Student: The target is a RelE/ParE family toxin from a Nocardia type II toxin-antitoxin system, and the binder is a 91-residue minibinder.

Target sequence: MCWVLYEILAEPEVVEFLYQLDPAGRAAADHRACLLAEQGPTLGEPYSRNLGDGVRELRFALSTSQQARITYWFPGGPLIIMLTAFIKQRQREMREVERAKLARKLCEAQHDRTYEHIITL

Starting design: MSELEEVVKQFKEYKKKKPEDSFDILSDIKKSGDKLNKKNGKGKKYVVFLELYLLYGGDVEKAVEEKDKMSEEEYKKKYELFKKAFELAKQ

Modelled complex:
Amino acid sequence: MCWVLYEILAEPEVVEFLYQLDPAGRAAADHRACLLAEQGPTLGEPYSRNLGDGVRELRFALSTSQQARITYWFPGGPLIIMLTAFIKQRQREMREVERAKLARKLCEAQHDRTYEHIITL
Amino acid sequence: MSELEEVVKQFKEYKKKKPEDSFDILSDIKKSGDKLNKKNGKGKKYVVFLELYLLYGGDVEKAVEEKDKMSEEEYKKKYELFKKAFELAKQ
């Protein structure tokens, strides 16, 4: 059982990504998300990387050959919102950064509204 | 011109003005909202918001303004209209 400072909310993409993981992959994701909830902004390398524009990237292995990434940001208060999730591929790294930044922009625009799409993890 | 044809025109204008990756990026984000809506009825407002963003050429403030004006009934109508227009614009 982890001590948490932050509540993690997730955009639909992240929820779907987590749902599709096998039990071992989900355990890895849960463990890393628990670390994030416990440490918040102080979580850093190698578990998290700053992508710019207030967007960060949670990093963890799903297998010996697959590395997962979940992007997230801090909207204020004791909250973390996870934006996008993907399996790391070198040729798509810049596209995934741009996608996460757009997702944050859109999430922020709706942050103070009644949002049916944001899910507590 | 019908409402459907006008929306398709605007989505295609966004696709034309922005690199192909920009429209495809929004399509990827939208897919997860559509699946959430299908699973439990949530996500409709999220998807409609993304499509308003497209409709207004990436003007996030205009998209929020229009989103906030919509009744629940309008969201249902717009969701179906925009879903069809989006598929036609992908072609």

How does this design sit on the target?

Tutor: Every structure and outcome here comes from prediction, with nothing measured. On the binder's second helix, I25, L26 and I29 lie along the target helix bearing R95, R99, L102 and A103, and D28 forms a salt bridge with target R95. Binder S32, K35 and L36 meet the patch around target P12, E13 and E16. On the third helix, binder Y46 touches target P12 and H117, while binder F49 and Y53 cover target L106. The fourth helix reaches target K105, A109 and R113.

Student: Take that as the incumbent, the best design so far. Will the target be bound less tightly after the binder substitution L to S at position 36?

Tutor: Yes, far less tightly, by prediction. The leucine rests against target P12, and the serine variant finds no reliable placement. A small polar side chain probably covers the nonpolar proline ring poorly.

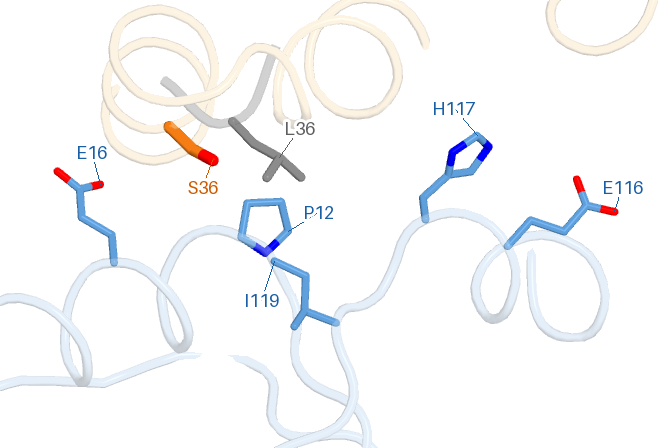
L to S at position 36 near target P12 and E16, with the old side chain gray, the new one orange and target residues blue. The close-ups each come from a single predicted structure, whose polar contacts are dashed; the description keeps to bonds found in a majority of the models.

Student: Where does the variant with I to R at position 25 and Y to I at position 53 stand against the incumbent?

Tutor: Far behind in predicted binding. Binder I25 lies against target R95 and R99, and binder Y53 against target L102 and L106; with both replaced, the docking becomes uncertain. Repulsion between arginines or loss of the broad aromatic ring could be responsible.

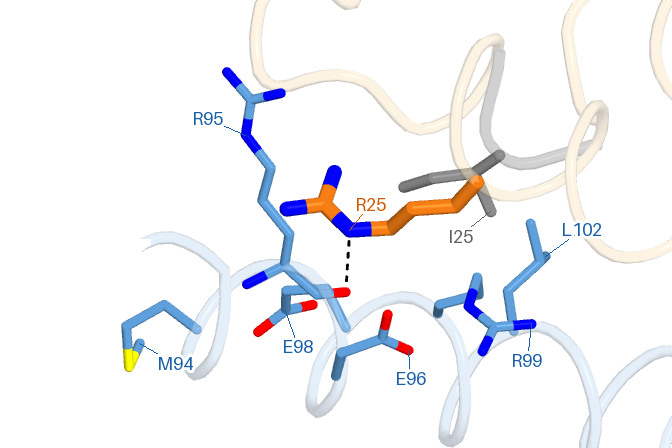
I to R at position 25, with target R95, R99 and L102.

Student: Would you keep or drop the variant with K to R at position 39 and F to Y at position 49?

Tutor: Keep it; predicted binding improves, making it the incumbent. Binder K39 only grazes target Y19, whereas arginine packs against it and forms a salt bridge with target E16. Binder Y49 retains phenylalanine's contacts with target L106 and Q110 and adds a hydrogen bond to the L106 backbone. Binder V60 also gains contact with target A109. Either substitution, or both, may supply the benefit.

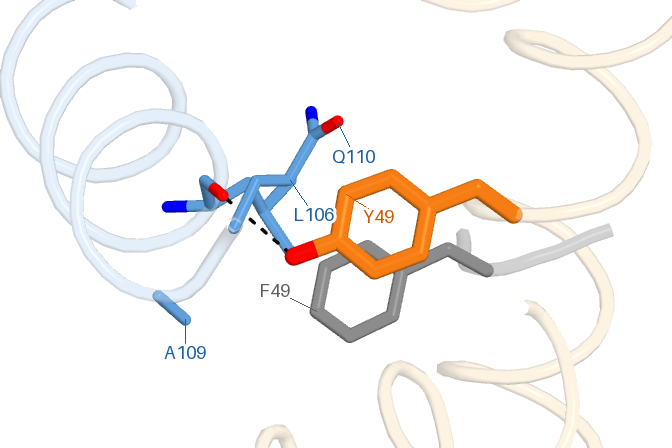
F to Y at position 49, with target L106, A109 and Q110.

Student: Which way does affinity move with K to Y at position 35 and Y to M at position 49?

Tutor: Sharply downward, in the prediction. No dependable complex emerges. The variant removes both a positive charge beside target E16 and the ring and hydroxyl that engage target L106, so the blame cannot be assigned from this pair.

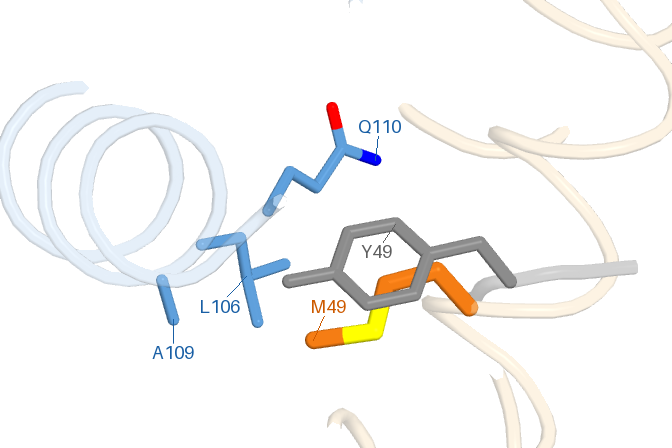
Y to M at position 49, with target L106 and Q110.

Student: Will the target be bound less tightly after D to N at position 21 and L to E at position 26?

Tutor: Yes, the modelled binding is much weaker. Binder D21 sits in a loop without lasting target contact, while L26 touches target L102. The variant has no trustworthy pose. I suspect the charge placed against that leucine, though the substitutions are not separated.

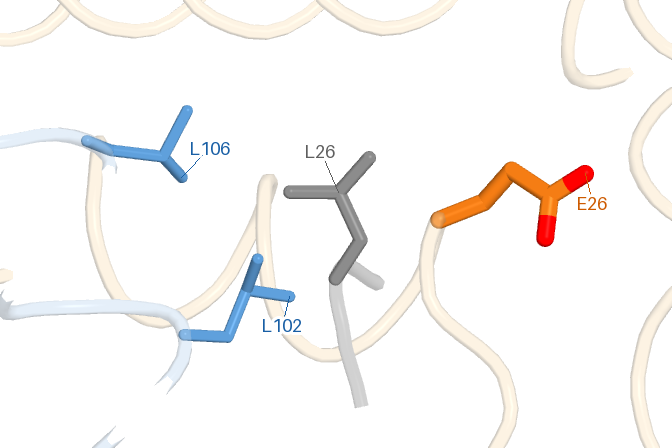
L to E at position 26 near target L102 and L106, with the variant overlaid on the earlier pose.

Student: Where does Y to M at position 46 stand?

Tutor: Behind the incumbent in computed binding. Tyrosine packs against target P12, which methionine merely brushes. Binder D24 picks up contact with target R95, apparently too little to replace the ring.

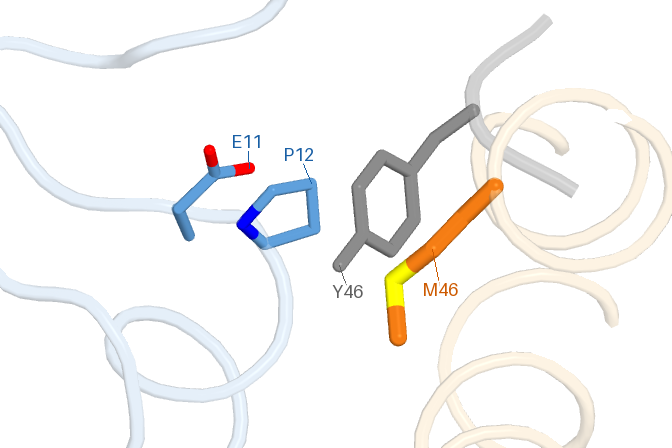
Y to M at position 46, with target E11 and P12.

Student: Would you keep S to A at position 32?

Tutor: Drop it; predicted binding suffers badly. Serine sits against target E13, and with alanine the binder's placement is unresolved. The hydroxyl may suit this polar spot, but that contact alone does not explain so large a loss.

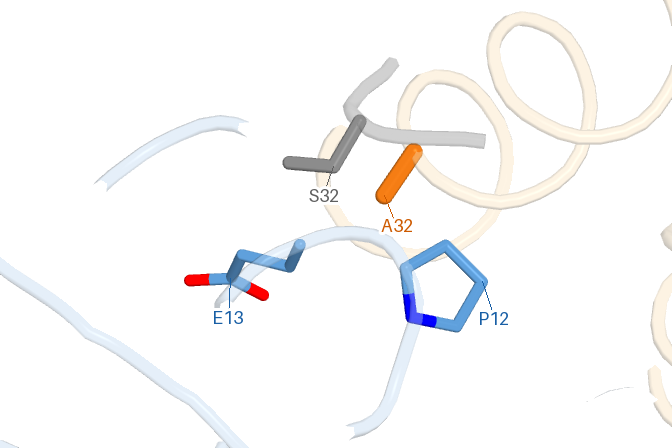
S to A at position 32, with target P12 and E13.

Student: Which way does affinity move with Y to R at position 46?

Tutor: Steeply downward, as modelled. The ring on target P12 is gone, and no convincing arrangement remains. Since methionine also falls short, the proline seems to prefer an aromatic face to a flexible chain, especially a charged one.

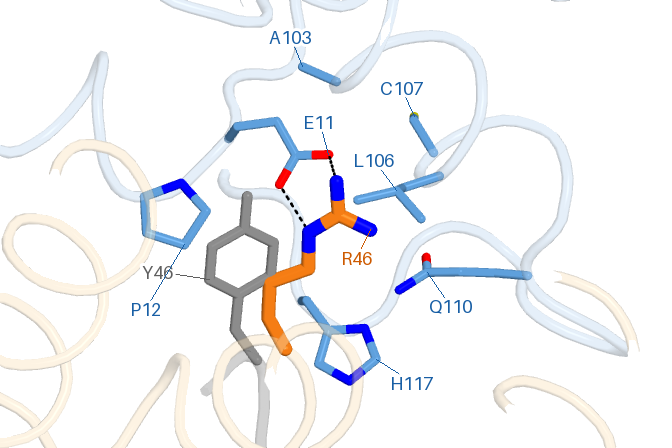
Y to R at position 46, with target P12, L106 and H117.

Student: Will the target be held less tightly after Y to F at position 53?

Tutor: No, about equally tightly by prediction, so the incumbent stays. Phenylalanine keeps the contact with target L106 and loses that with L102. The hydroxyl appears dispensable here.

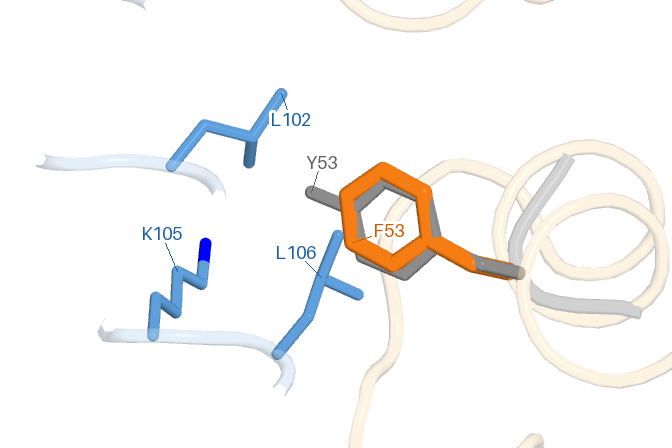
Y to F at position 53, with target L102, K105 and L106.

Student: Where does K to Y at position 35 stand on its own?

Tutor: Far behind in predicted binding. Lysine lies against target E16, and the tyrosine variant cannot be placed with confidence. A flexible positive side chain likely suits that acidic neighbor better than a bulky ring. This substitution could account for the earlier paired loss, leaving the effect of methionine at 49 unknown.

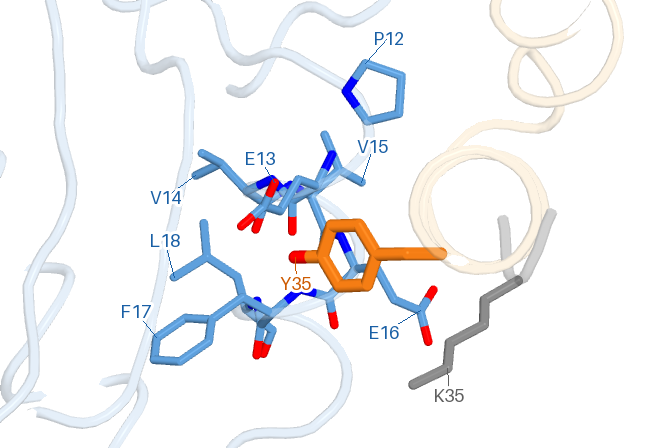
K to Y at position 35 near target E13 and E16, with the variant overlaid on the earlier pose.

Student: Would you keep or drop Y to E at position 49?

Tutor: Drop it; computed binding suffers greatly. Tyrosine covers target L106 and bonds to its backbone, whereas glutamate yields no settled pose. A carboxylate cannot donate that hydrogen bond and is probably costly to bury against leucine.

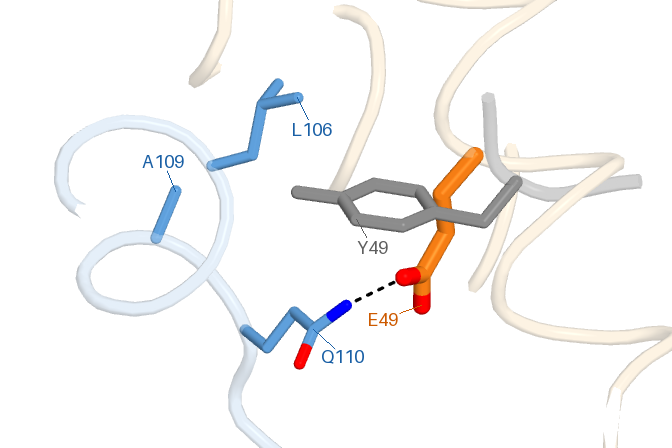
Y to E at position 49, with target L106 and Q110.

Student: Which way does affinity go with Y to K at position 49?

Tutor: Far downward, by prediction. With the ring gone from target L106 and Q110, the docking is again doubtful. Both charges fare poorly, suggesting that this site needs uncharged packing.

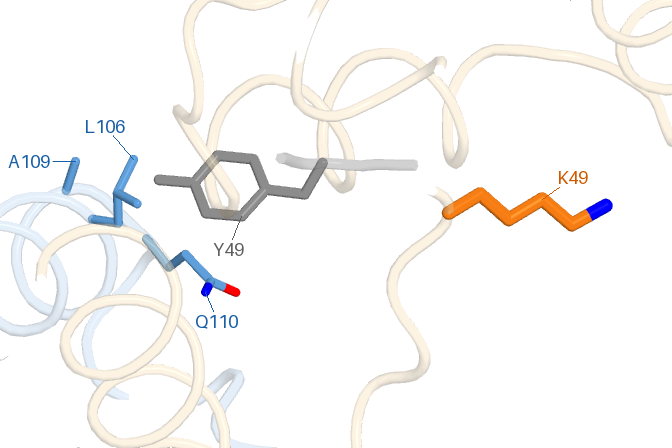
Y to K at position 49 near target L106 and Q110, with the variant overlaid on the earlier pose.

Student: Will the target be bound less tightly after L to M at position 54?

Tutor: No, more tightly in the prediction, and this becomes the incumbent. Neither side chain at this third-helix position touches the target consistently, so the contacts do not explain the gain.

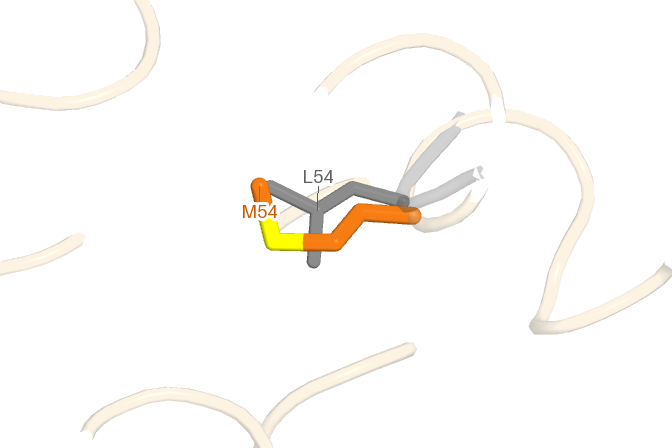
L to M at position 54, with no target residue near enough to draw.

Student: Where does I to F at position 29 stand?

Tutor: Far ahead in predicted binding, so it is carried forward. Isoleucine touches target R99 in the incumbent; phenylalanine also reaches target T84 and A103, probably filling space the smaller residue leaves open. Binder I25 gains target L102 and binder S32 gains target P12, although binder D24 loses a backbone hydrogen bond to target R95 and binder L36 leaves target Y19.

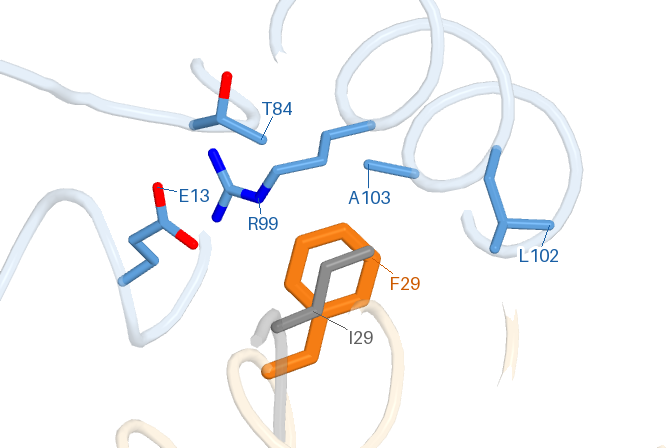
I to F at position 29, with target T84, R99 and A103.

Student: Would you keep S to N at position 32 together with Y to N at position 49?

Tutor: Drop it; expected binding falls heavily. No credible complex forms. Asparagine might crowd target P12 and E13 where serine fits, or cover too little of target L106 where tyrosine lies; the pair cannot tell us which.

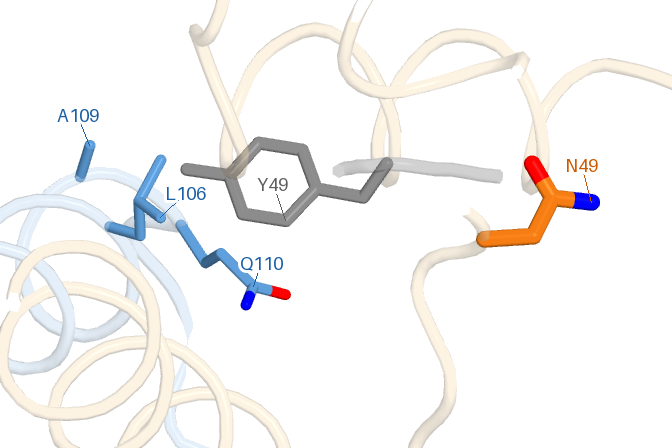
Y to N at position 49 near target L106 and Q110, with the variant overlaid on the earlier pose.

Student: Which way does affinity move with D to I at position 28 and K to M at position 42?

Tutor: Downward, as computed. Position 28 trades its salt bridge with target R95 for packing against target R99. Methionine, in a binder loop, settles on target E116 and I119, which lysine only skims. Binder F29 and L36 add contacts, while V60 loses target K105. The lost salt bridge may outweigh the extra packing, though neither substitution is tested alone.

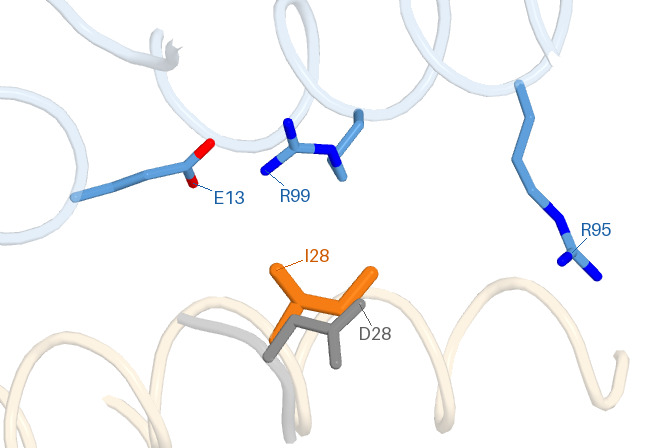
D to I at position 28, with target E13, R95 and R99.

Student: Will the target be bound less tightly after E to K at position 20?

Tutor: No, predicted binding is about the same, and the incumbent stays. This loop glutamate hardly reaches target E98, and lysine makes no persistent contact, so the charge is probably too peripheral to matter.

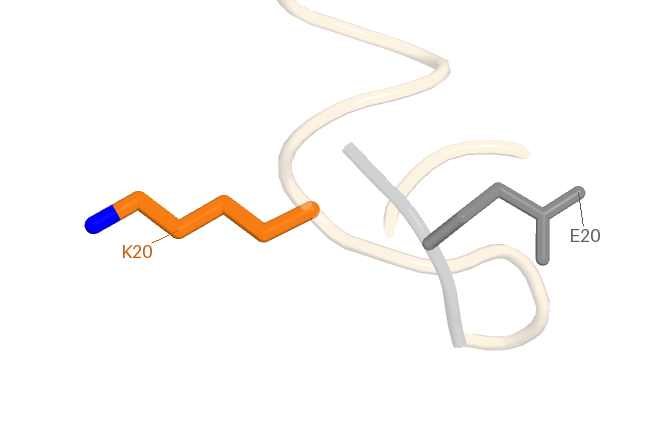
E to K at position 20, with the old binder overlaid on the new pose and no target residue near enough to draw.

Student: Where does L to F at position 36 stand?

Tutor: Roughly level in modelled binding, so leucine remains. Leucine touches target P12 and I119 and has a backbone hydrogen bond to target E16. Phenylalanine instead packs against target P12, V15 and E16, while binder F29 gains target L102 and L106. It looks like an even exchange between nonpolar residues.

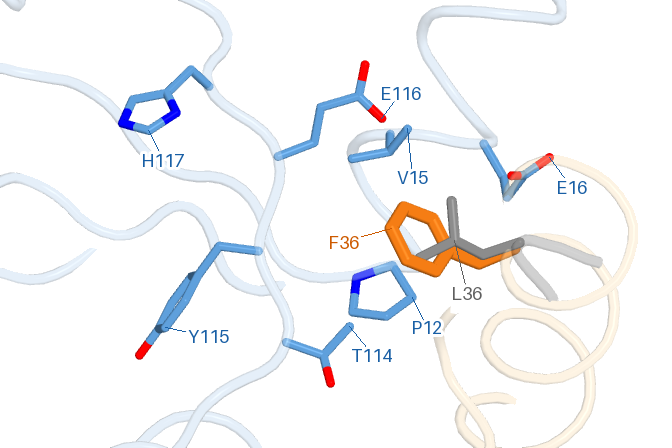
L to F at position 36, with target P12, V15 and E16.

Student: Would you keep F to H at position 29 together with L to Y at position 36?

Tutor: Drop it; predicted binding suffers severely. Histidine hydrogen-bonds to target E13 and the R99 backbone but gives up target T84 and A103. Tyrosine packs against target P12, V15, E16 and E116 and bonds to the E116 backbone. Elsewhere, binder I25 loses target L102, binder S32 loses target P12, and binder D68 approaches the like-charged target D112. The new hydrogen bonds may not repay the burial of polar groups, but neither substitution can be singled out.

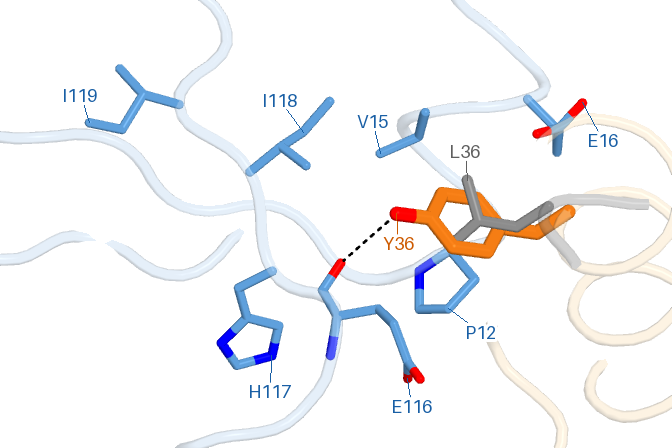
L to Y at position 36, with target P12, V15, E16 and E116.

Student: Which design is best overall?

Tutor: The one carrying I to F at position 29, K to R at position 39, F to Y at position 49 and L to M at position 54. Its interface is confidently modelled, and its predicted binding is far better than the starting design's.

Final sequence: MSELEEVVKQFKEYKKKKPEDSFDILSDFKKSGDKLNKRNGKGKKYVVYLELYMLYGGDVEKAVEEKDKMSEEEYKKKYELFKKAFELAKQ

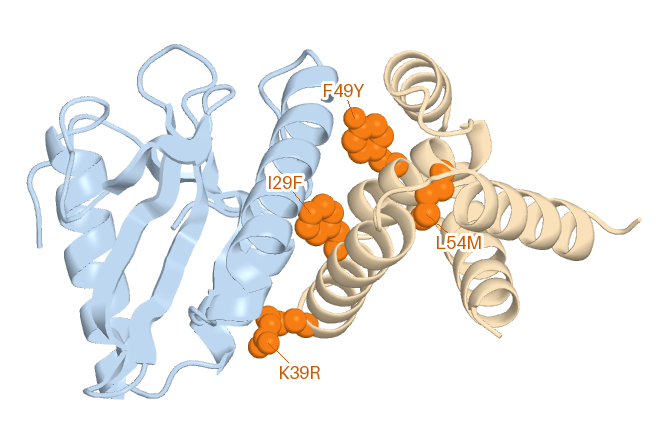
The final complex, with the target pale blue, the binder pale orange and side chains that differ from the start as orange spheres.

Student: What does this target want from a binder?

Tutor: Along the target helix from R95 to Q110, the predictions favor nonpolar and aromatic packing: phenylalanine at binder position 29, tyrosine at 49 and either ring at 53, supported by binder I25 and L26. Around target P12, they favor binder Y46, S32 and leucine or phenylalanine at 36. Complementary charges border this packing, with binder K35 and R39 at target E16 and binder D28 at target R95, although R39 and D28 are only tested in pairs of substitutions. Methionine at 54 is favored for unclear reasons.

The predictions argue against charge at 46 or 49, methionine at 46, serine at 36, alanine at 32 and tyrosine at 35. More tentatively, they discourage charge at 25 or 26 and trading nonpolar packing for extra hydrogen bonds.